The target is 2-amino-4-hydroxy-6-hydroxymethyldihydropteridine pyrophosphokinase, an enzyme of folate synthesis, here from Gammaproteobacteria. The site is an exposed strand flanked by loops and helices, where a 66-residue minibinder lays its third strand and its helix.

Target sequence: MSCLSTTIADWLRQSGQSTDQTAGLALIGLGANLPSLAGGPADTLLAAKRHLDGLSAIPVLLSPIMTSRPVDCPPGSPDFCNAVAVVLPKGDCTPMQLLSDLHSIEQVFGRQRSGLRNEARPLDLDLLAFGDAVVDDDKLQLPHPRATQREFVLMPLSQIWPDYRFPGSDQTVKSLLTALSDS

Starting binder: GSIEIVYDPERARINAHVYDDDGELEYTLIYDLADQMKLSLLILRNFAIENGVYEAYLRVKREVLQ

The two are predicted to dock like this:
Amino acid sequence: MSCLSTTIADWLRQSGQSTDQTAGLALIGLGANLPSLAGGPADTLLAAKRHLDGLSAIPVLLSPIMTSRPVDCPPGSPDFCNAVAVVLPKGDCTPMQLLSDLHSIEQVFGRQRSGLRNEARPLDLDLLAFGDAVVDDDKLQLPHPRATQREFVLMPLSQIWPDYRFPGSDQTVKSLLTALSDS
Amino acid sequence: GSIEIVYDPERARINAHVYDDDGELEYTLIYDLADQMKLSLLILRNFAIENGVYEAYLRVKREVLQ
């Protein structure tokens, strides 16, 4: 299945970057399970990718979109859609600046049809990693503390960058995903 | 488990449906072919601009999108 996706090495090469230009990359988790002005949840993630393109020095690499059955939701609830995006932050962008930019993108989608009393947002964007940064702050934890335990992060990411290692982890994404499946 | 691959021509997507050993759908991976094409064109555009060959990019873009 990974042969259907552009890999990280191909993406860097095609974008005119060294194939070892990985230290400056950021990983963004995307999630949606509500309609938006863009359409259904998958359409929402594709529209969000266009906004993320504006934050990246090269075109964003988006993983395949993973859909899964909602757990503990009313019957007829739409599937959750998840993906991972790889961005190359512009200039001197900091992790907090990027987090702020992600919140701004969420707001673009957060008010469509929200006149209903539903508090959920159509789009969730999570900063999963920012280069090799390790941050433990009230407003930001990097790498994202639960990323290595989430199939909806590991499965999409494995399709584009199976050999990735989160800062502080001694296992690749592929290895983490296998371990999670073998419970 | 098993995998069923289905093409959605209306949206230009390939859906890979992944089933468990009991035949229940676990998840689907959606490969959006239009997004993959746009990524390739944007990368080519940036290369052409950086190397002073933007007109060649415009000719290629027209041929690919026909």

All structures and binding outcomes here are computer predictions, not measurements. Each mutant is made from the running best, initially the starting binder.

Problem: The first mutant changes binder arginine 13 to tyrosine, leucine 29 to arginine and aspartate 32 to asparagine. Arg13 forms a salt bridge with target Asp43, Leu29 rests against target Met66 and Gln159, and Asp32 against target Leu46. What happens?

Solution: Predicted affinity falls sharply, and no reliable complex emerges. Putting a charge in place of the packed Leu29 may contribute, but the changes cannot be separated.

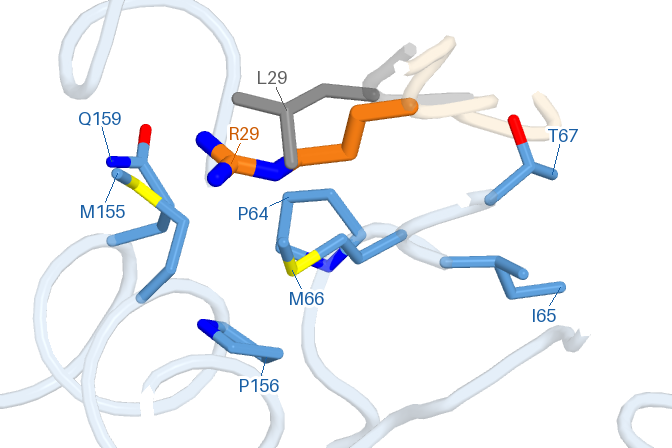
Leucine 29 to arginine, overlaid on the earlier pose near target Met66 and Gln159, with the old side chain gray, the new orange and target residues blue. Each close-up shows one of several predicted models, with close polar atoms joined by dashes; the text follows the consensus of the predictions, so the two can differ.

Problem: Binder Arg13 pairs with target Asp43, and Ile43, on the helix, touches target Gln14 and Ser15. What follows from arginine 13 to glutamine with isoleucine 43 to leucine?

Solution: The mutant is predicted to bind more tightly and becomes the running best. Gln13 loses the salt bridge and only grazes target Leu46, while Leu43 keeps both contacts and adds target Pro59. Leucine's shape may fit better, though either change could be responsible.

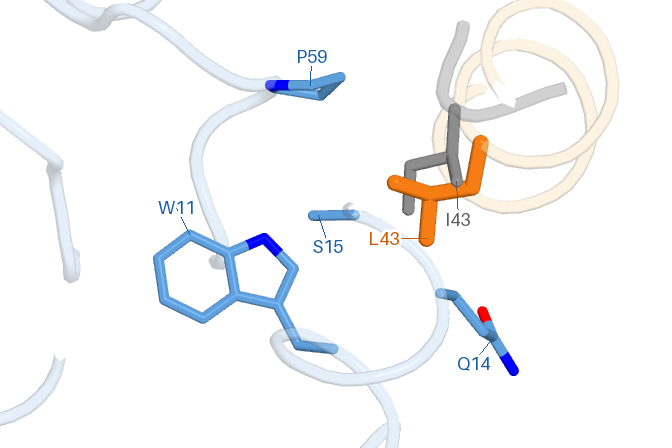
Isoleucine 43 to leucine, beside target Gln14, Ser15 and Pro59.

Problem: Binder Leu25, in a loop, has no lasting target contact, while Leu43 meets target Gln14, Ser15 and Pro59. What about leucine 25 to lysine with leucine 43 to isoleucine?

Solution: This is a poorer predicted binder. Lys25 also stays clear of the target, and Ile43 lacks the Ser15 contact. That fits a preference for leucine at 43 without proving it.

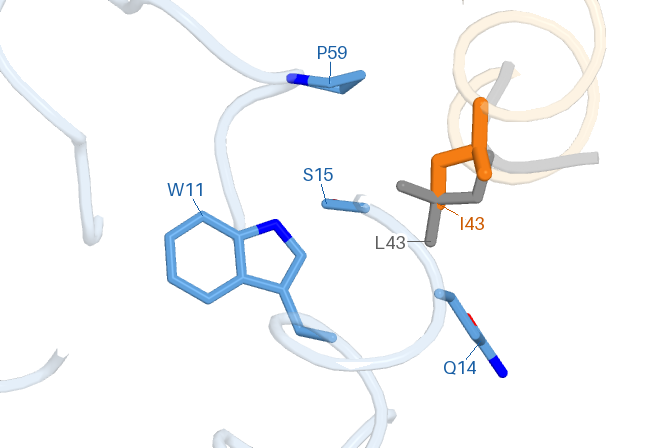
Leucine 43 to isoleucine, near target Gln14, Ser15 and Pro59.

Problem: Binder Tyr27 lies against target Met66 and Met155, and Leu43 against target Gln14, Ser15 and Pro59. How does tyrosine 27 to asparagine with leucine 43 to tyrosine fare?

Solution: The pair is predicted to impair binding greatly, leaving no dependable placement. Asparagine may cover the methionines poorly, or tyrosine may crowd the helix contact.

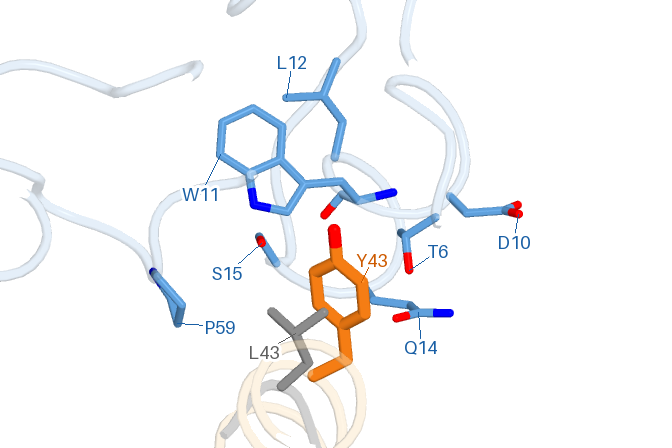
Leucine 43 to tyrosine, overlaid near target Trp11, Gln14 and Pro59.

Problem: Take isoleucine 30 to methionine, glutamine 36 to threonine and leucine 39 to tryptophan. Binder Ile30 pairs backbones with target Ile65 and touches it and Thr67. Gln36 hydrogen-bonds to the backbone of target Leu4, and Leu39 contacts target Thr6, Trp11 and Pro59. What results?

Solution: Predicted affinity rises greatly, making this the running best. The binder shifts, with Trp39 lying against target Thr7, Asp10, Trp11, Gln14 and Leu61. Met30 keeps only the Ile65 contacts, and Thr36 brushes target Lys49. Binder Asp35 gains a salt bridge to target Arg50, and binder Lys38 a hydrogen bond to target Gln14, while some contacts with the target's N-terminus disappear. The broad indole ring may anchor the new arrangement, but this mutant alone cannot assign credit.

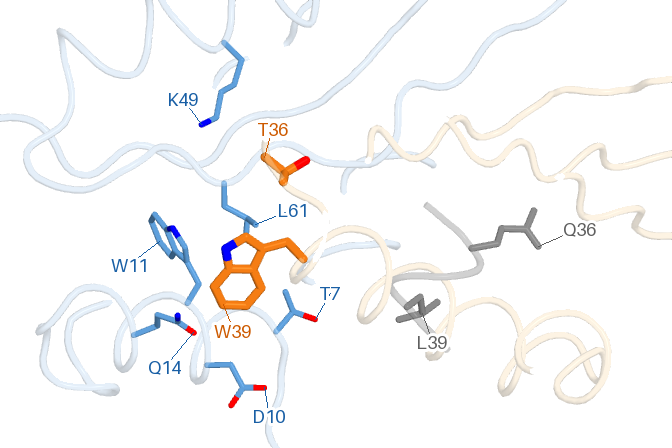
Leucine 39 to tryptophan and glutamine 36 to threonine, with the old binder overlaid on the new pose near target Trp11, Lys49 and Leu61.

Problem: Binder Glu26 grazes target Ser68, Tyr27 covers target Met66 and Met155, and Tyr31 sits on target Pro64. What comes of glutamate 26 to proline, tyrosine 27 to phenylalanine and tyrosine 31 to glutamate?

Solution: The mutant is predicted to bind far more weakly, with no trustworthy complex. Proline could distort the strand, and glutamate replaces a packed ring with a charge. Phenylalanine's own effect is unknown.

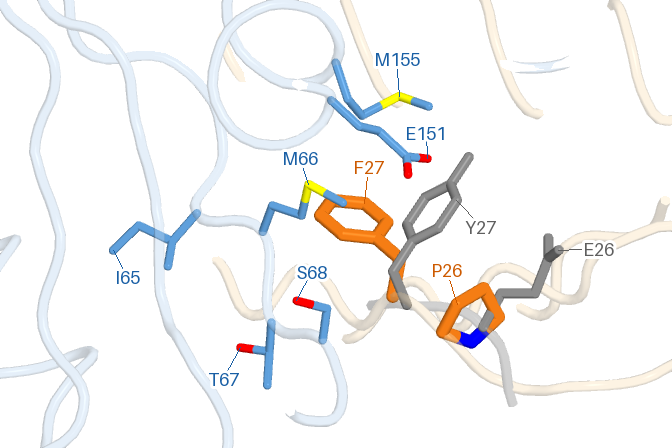
Tyrosine 27 to phenylalanine and glutamate 26 to proline, overlaid near target Met66, Ser68 and Met155.

Problem: Binder Met30 touches target Ile65 and pairs with its backbone. What does methionine 30 to isoleucine do?

Solution: Predicted affinity is essentially unchanged, and Met30 stays. Ile30 keeps the Ile65 contacts and adds target Thr67, suggesting that either hydrophobic side chain suits the strand pairing.

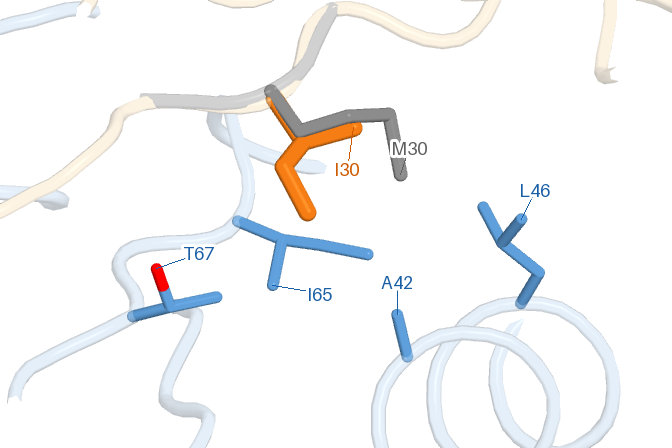
Methionine 30 to isoleucine, beside target Ile65 and Thr67.

Problem: Binder Trp39 spans target Leu61 and the target helix around Trp11. What is the effect of tryptophan 39 to leucine?

Solution: Predicted affinity falls steeply, and the binder's placement becomes uncertain. This single change shows that the design depends on Trp39, probably because leucine covers too little of this surface.

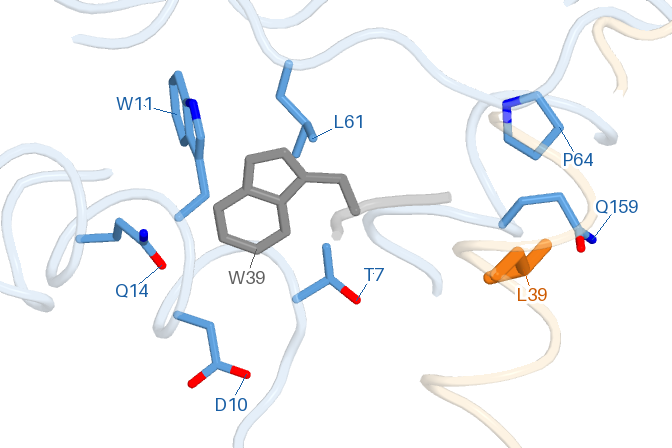
Tryptophan 39 to leucine, overlaid near target Trp11, Gln14 and Leu61.

Problem: Binder Thr28 pairs backbones with target Thr67, and Leu29 contacts target Met66 and Gln159. What about threonine 28 to leucine with leucine 29 to lysine?

Solution: This is a far poorer predicted binder, without a reliable complex. A charge at 29 is again suspect, though losing the strand-favoring threonine may also matter.

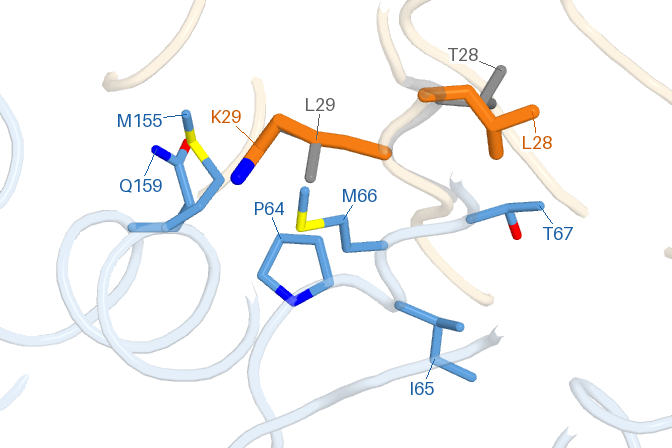
Leucine 29 to lysine and threonine 28 to leucine, overlaid near target Met66, Thr67 and Gln159.

Problem: With binder Leu29 still against target Met66 and Gln159, how does leucine 29 to aspartate fare alone?

Solution: It is predicted to impair binding severely, and no clear pose results. Mutants carrying either charge here have fared badly, so the position probably needs nonpolar packing.

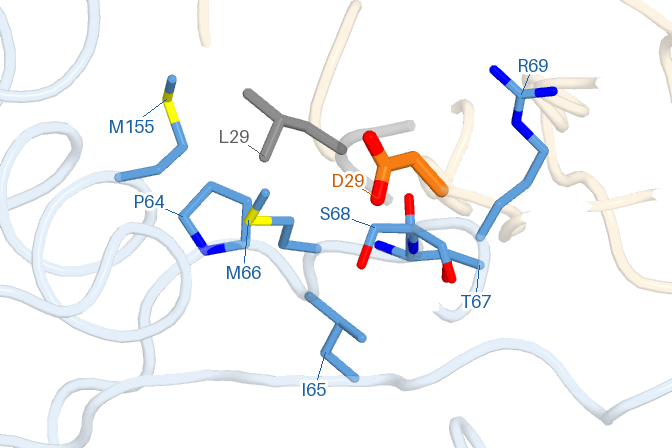
Leucine 29 to aspartate, overlaid near target Pro64 and Met66.

Problem: Since the shift, binder Leu43 touches target Thr7, Pro64 and Ile160, while Tyr27 still covers the two target methionines. What follows from tyrosine 27 to asparagine with leucine 43 to methionine?

Solution: Predicted affinity drops far, with no dependable contacts to inspect. Both mutants containing Asn27 fare badly, which points to the lost ring, although each also alters position 43.

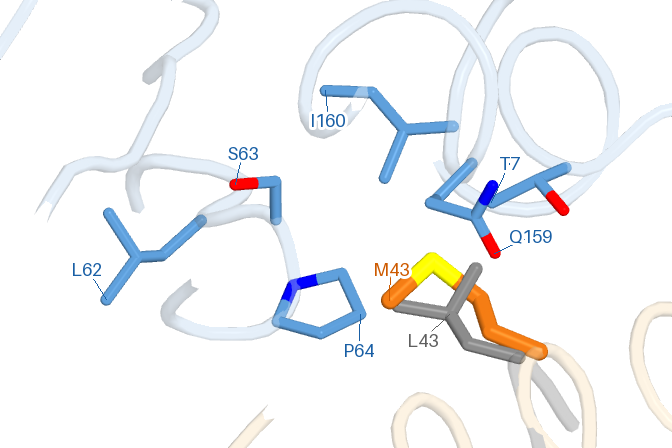
Leucine 43 to methionine, overlaid near target Thr7, Pro64 and Ile160.

Problem: Binder Tyr31 rests on target Pro64. What does tyrosine 31 to histidine do?

Solution: The mutant is predicted to bind much more weakly and cannot be placed reliably. Histidine's smaller, more polar ring may cover the proline less well.

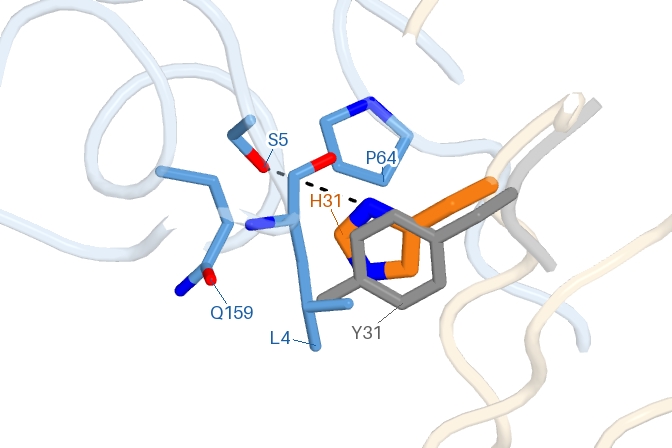
Tyrosine 31 to histidine, near target Pro64 and Gln159.

Problem: Phe47, on the binder's helix, only skims target Gln159. What comes of phenylalanine 47 to leucine?

Solution: Predicted affinity falls. Leu47 skims the same residue, so the contacts do not explain the loss.

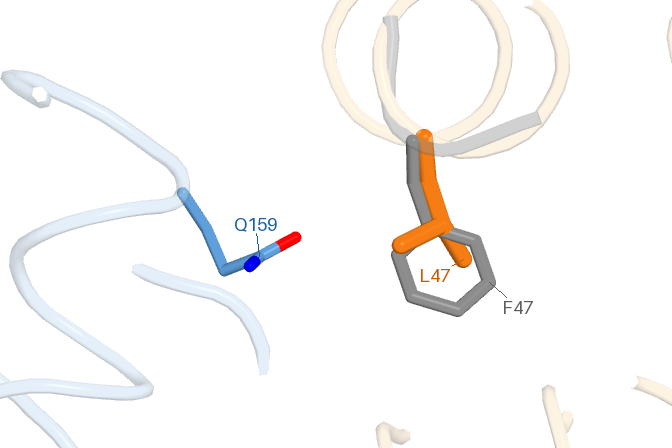
Phenylalanine 47 to leucine, near target Gln159.

Problem: Binder Thr36, in the loop before the helix, lightly touches target Lys49. How does threonine 36 to glutamine fare?

Solution: The change is predicted to improve binding and joins the running best. Gln36 lies against target Leu62 and hydrogen-bonds to its backbone, probably thanks to its longer reach. Binder Met30 also gains contact with target Leu46.

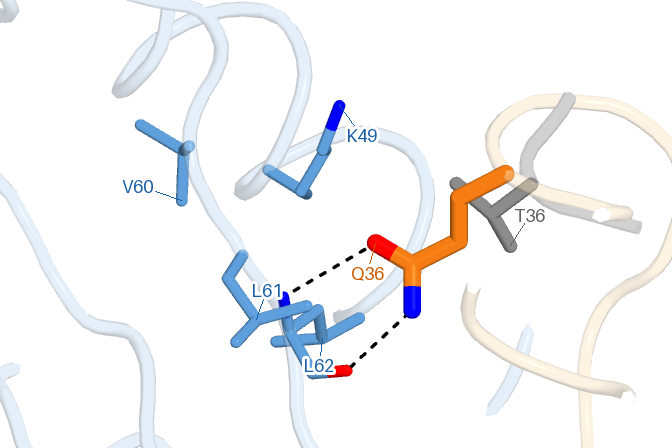
Threonine 36 to glutamine, near target Lys49 and Leu62.

Problem: Binder Glu26 makes only glancing contact with target Ser68. What about glutamate 26 to leucine?

Solution: Predicted affinity stays about level, and Glu26 is kept. Leu26 is equally peripheral, which may explain the tolerance.

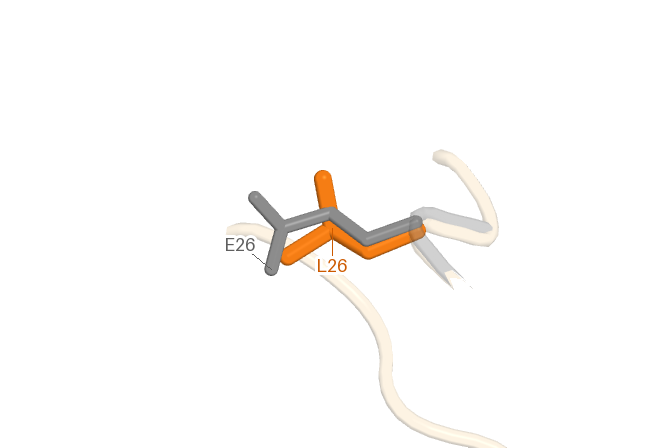
Glutamate 26 to leucine, with no target residue close enough to draw.

The overall best is the mutant that restores Gln36, a far better predicted binder than the start. It carries arginine 13 to glutamine, isoleucine 30 to methionine, leucine 39 to tryptophan and isoleucine 43 to leucine.

Final binder: GSIEIVYDPERAQINAHVYDDDGELEYTLMYDLADQMKWSLLLLRNFAIENGVYEAYLRVKREVLQ

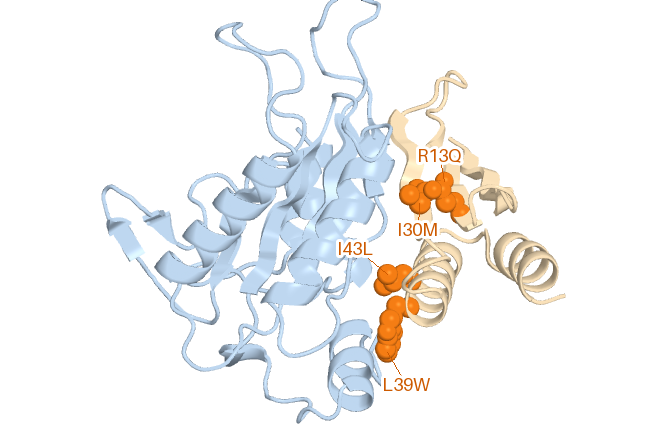
The final complex, with the target pale blue, the binder pale orange and side chains that differ from the start as orange spheres.

The predictions favor a binder strand whose positions 28 and 30 pair backbones with target Thr67 and Ile65, with methionine or isoleucine at 30. Along it they favor nonpolar Leu29, aromatic Tyr31 and probably Tyr27, together covering target Pro64, Met66 and Met155.

Beyond the strand, they favor a large tryptophan at binder position 39 against target Trp11 and Leu61, glutamine at 36 to reach the backbone of target Leu62, phenylalanine at 47 and, less certainly, leucine at 43. Modelled salt bridges from binder Asp35 and Glu50 to target Arg50 and Lys174 remain untested. The changes to avoid are a charge at 29, histidine at 31, leucine at 39 or 47, and probably loss of the ring at 27.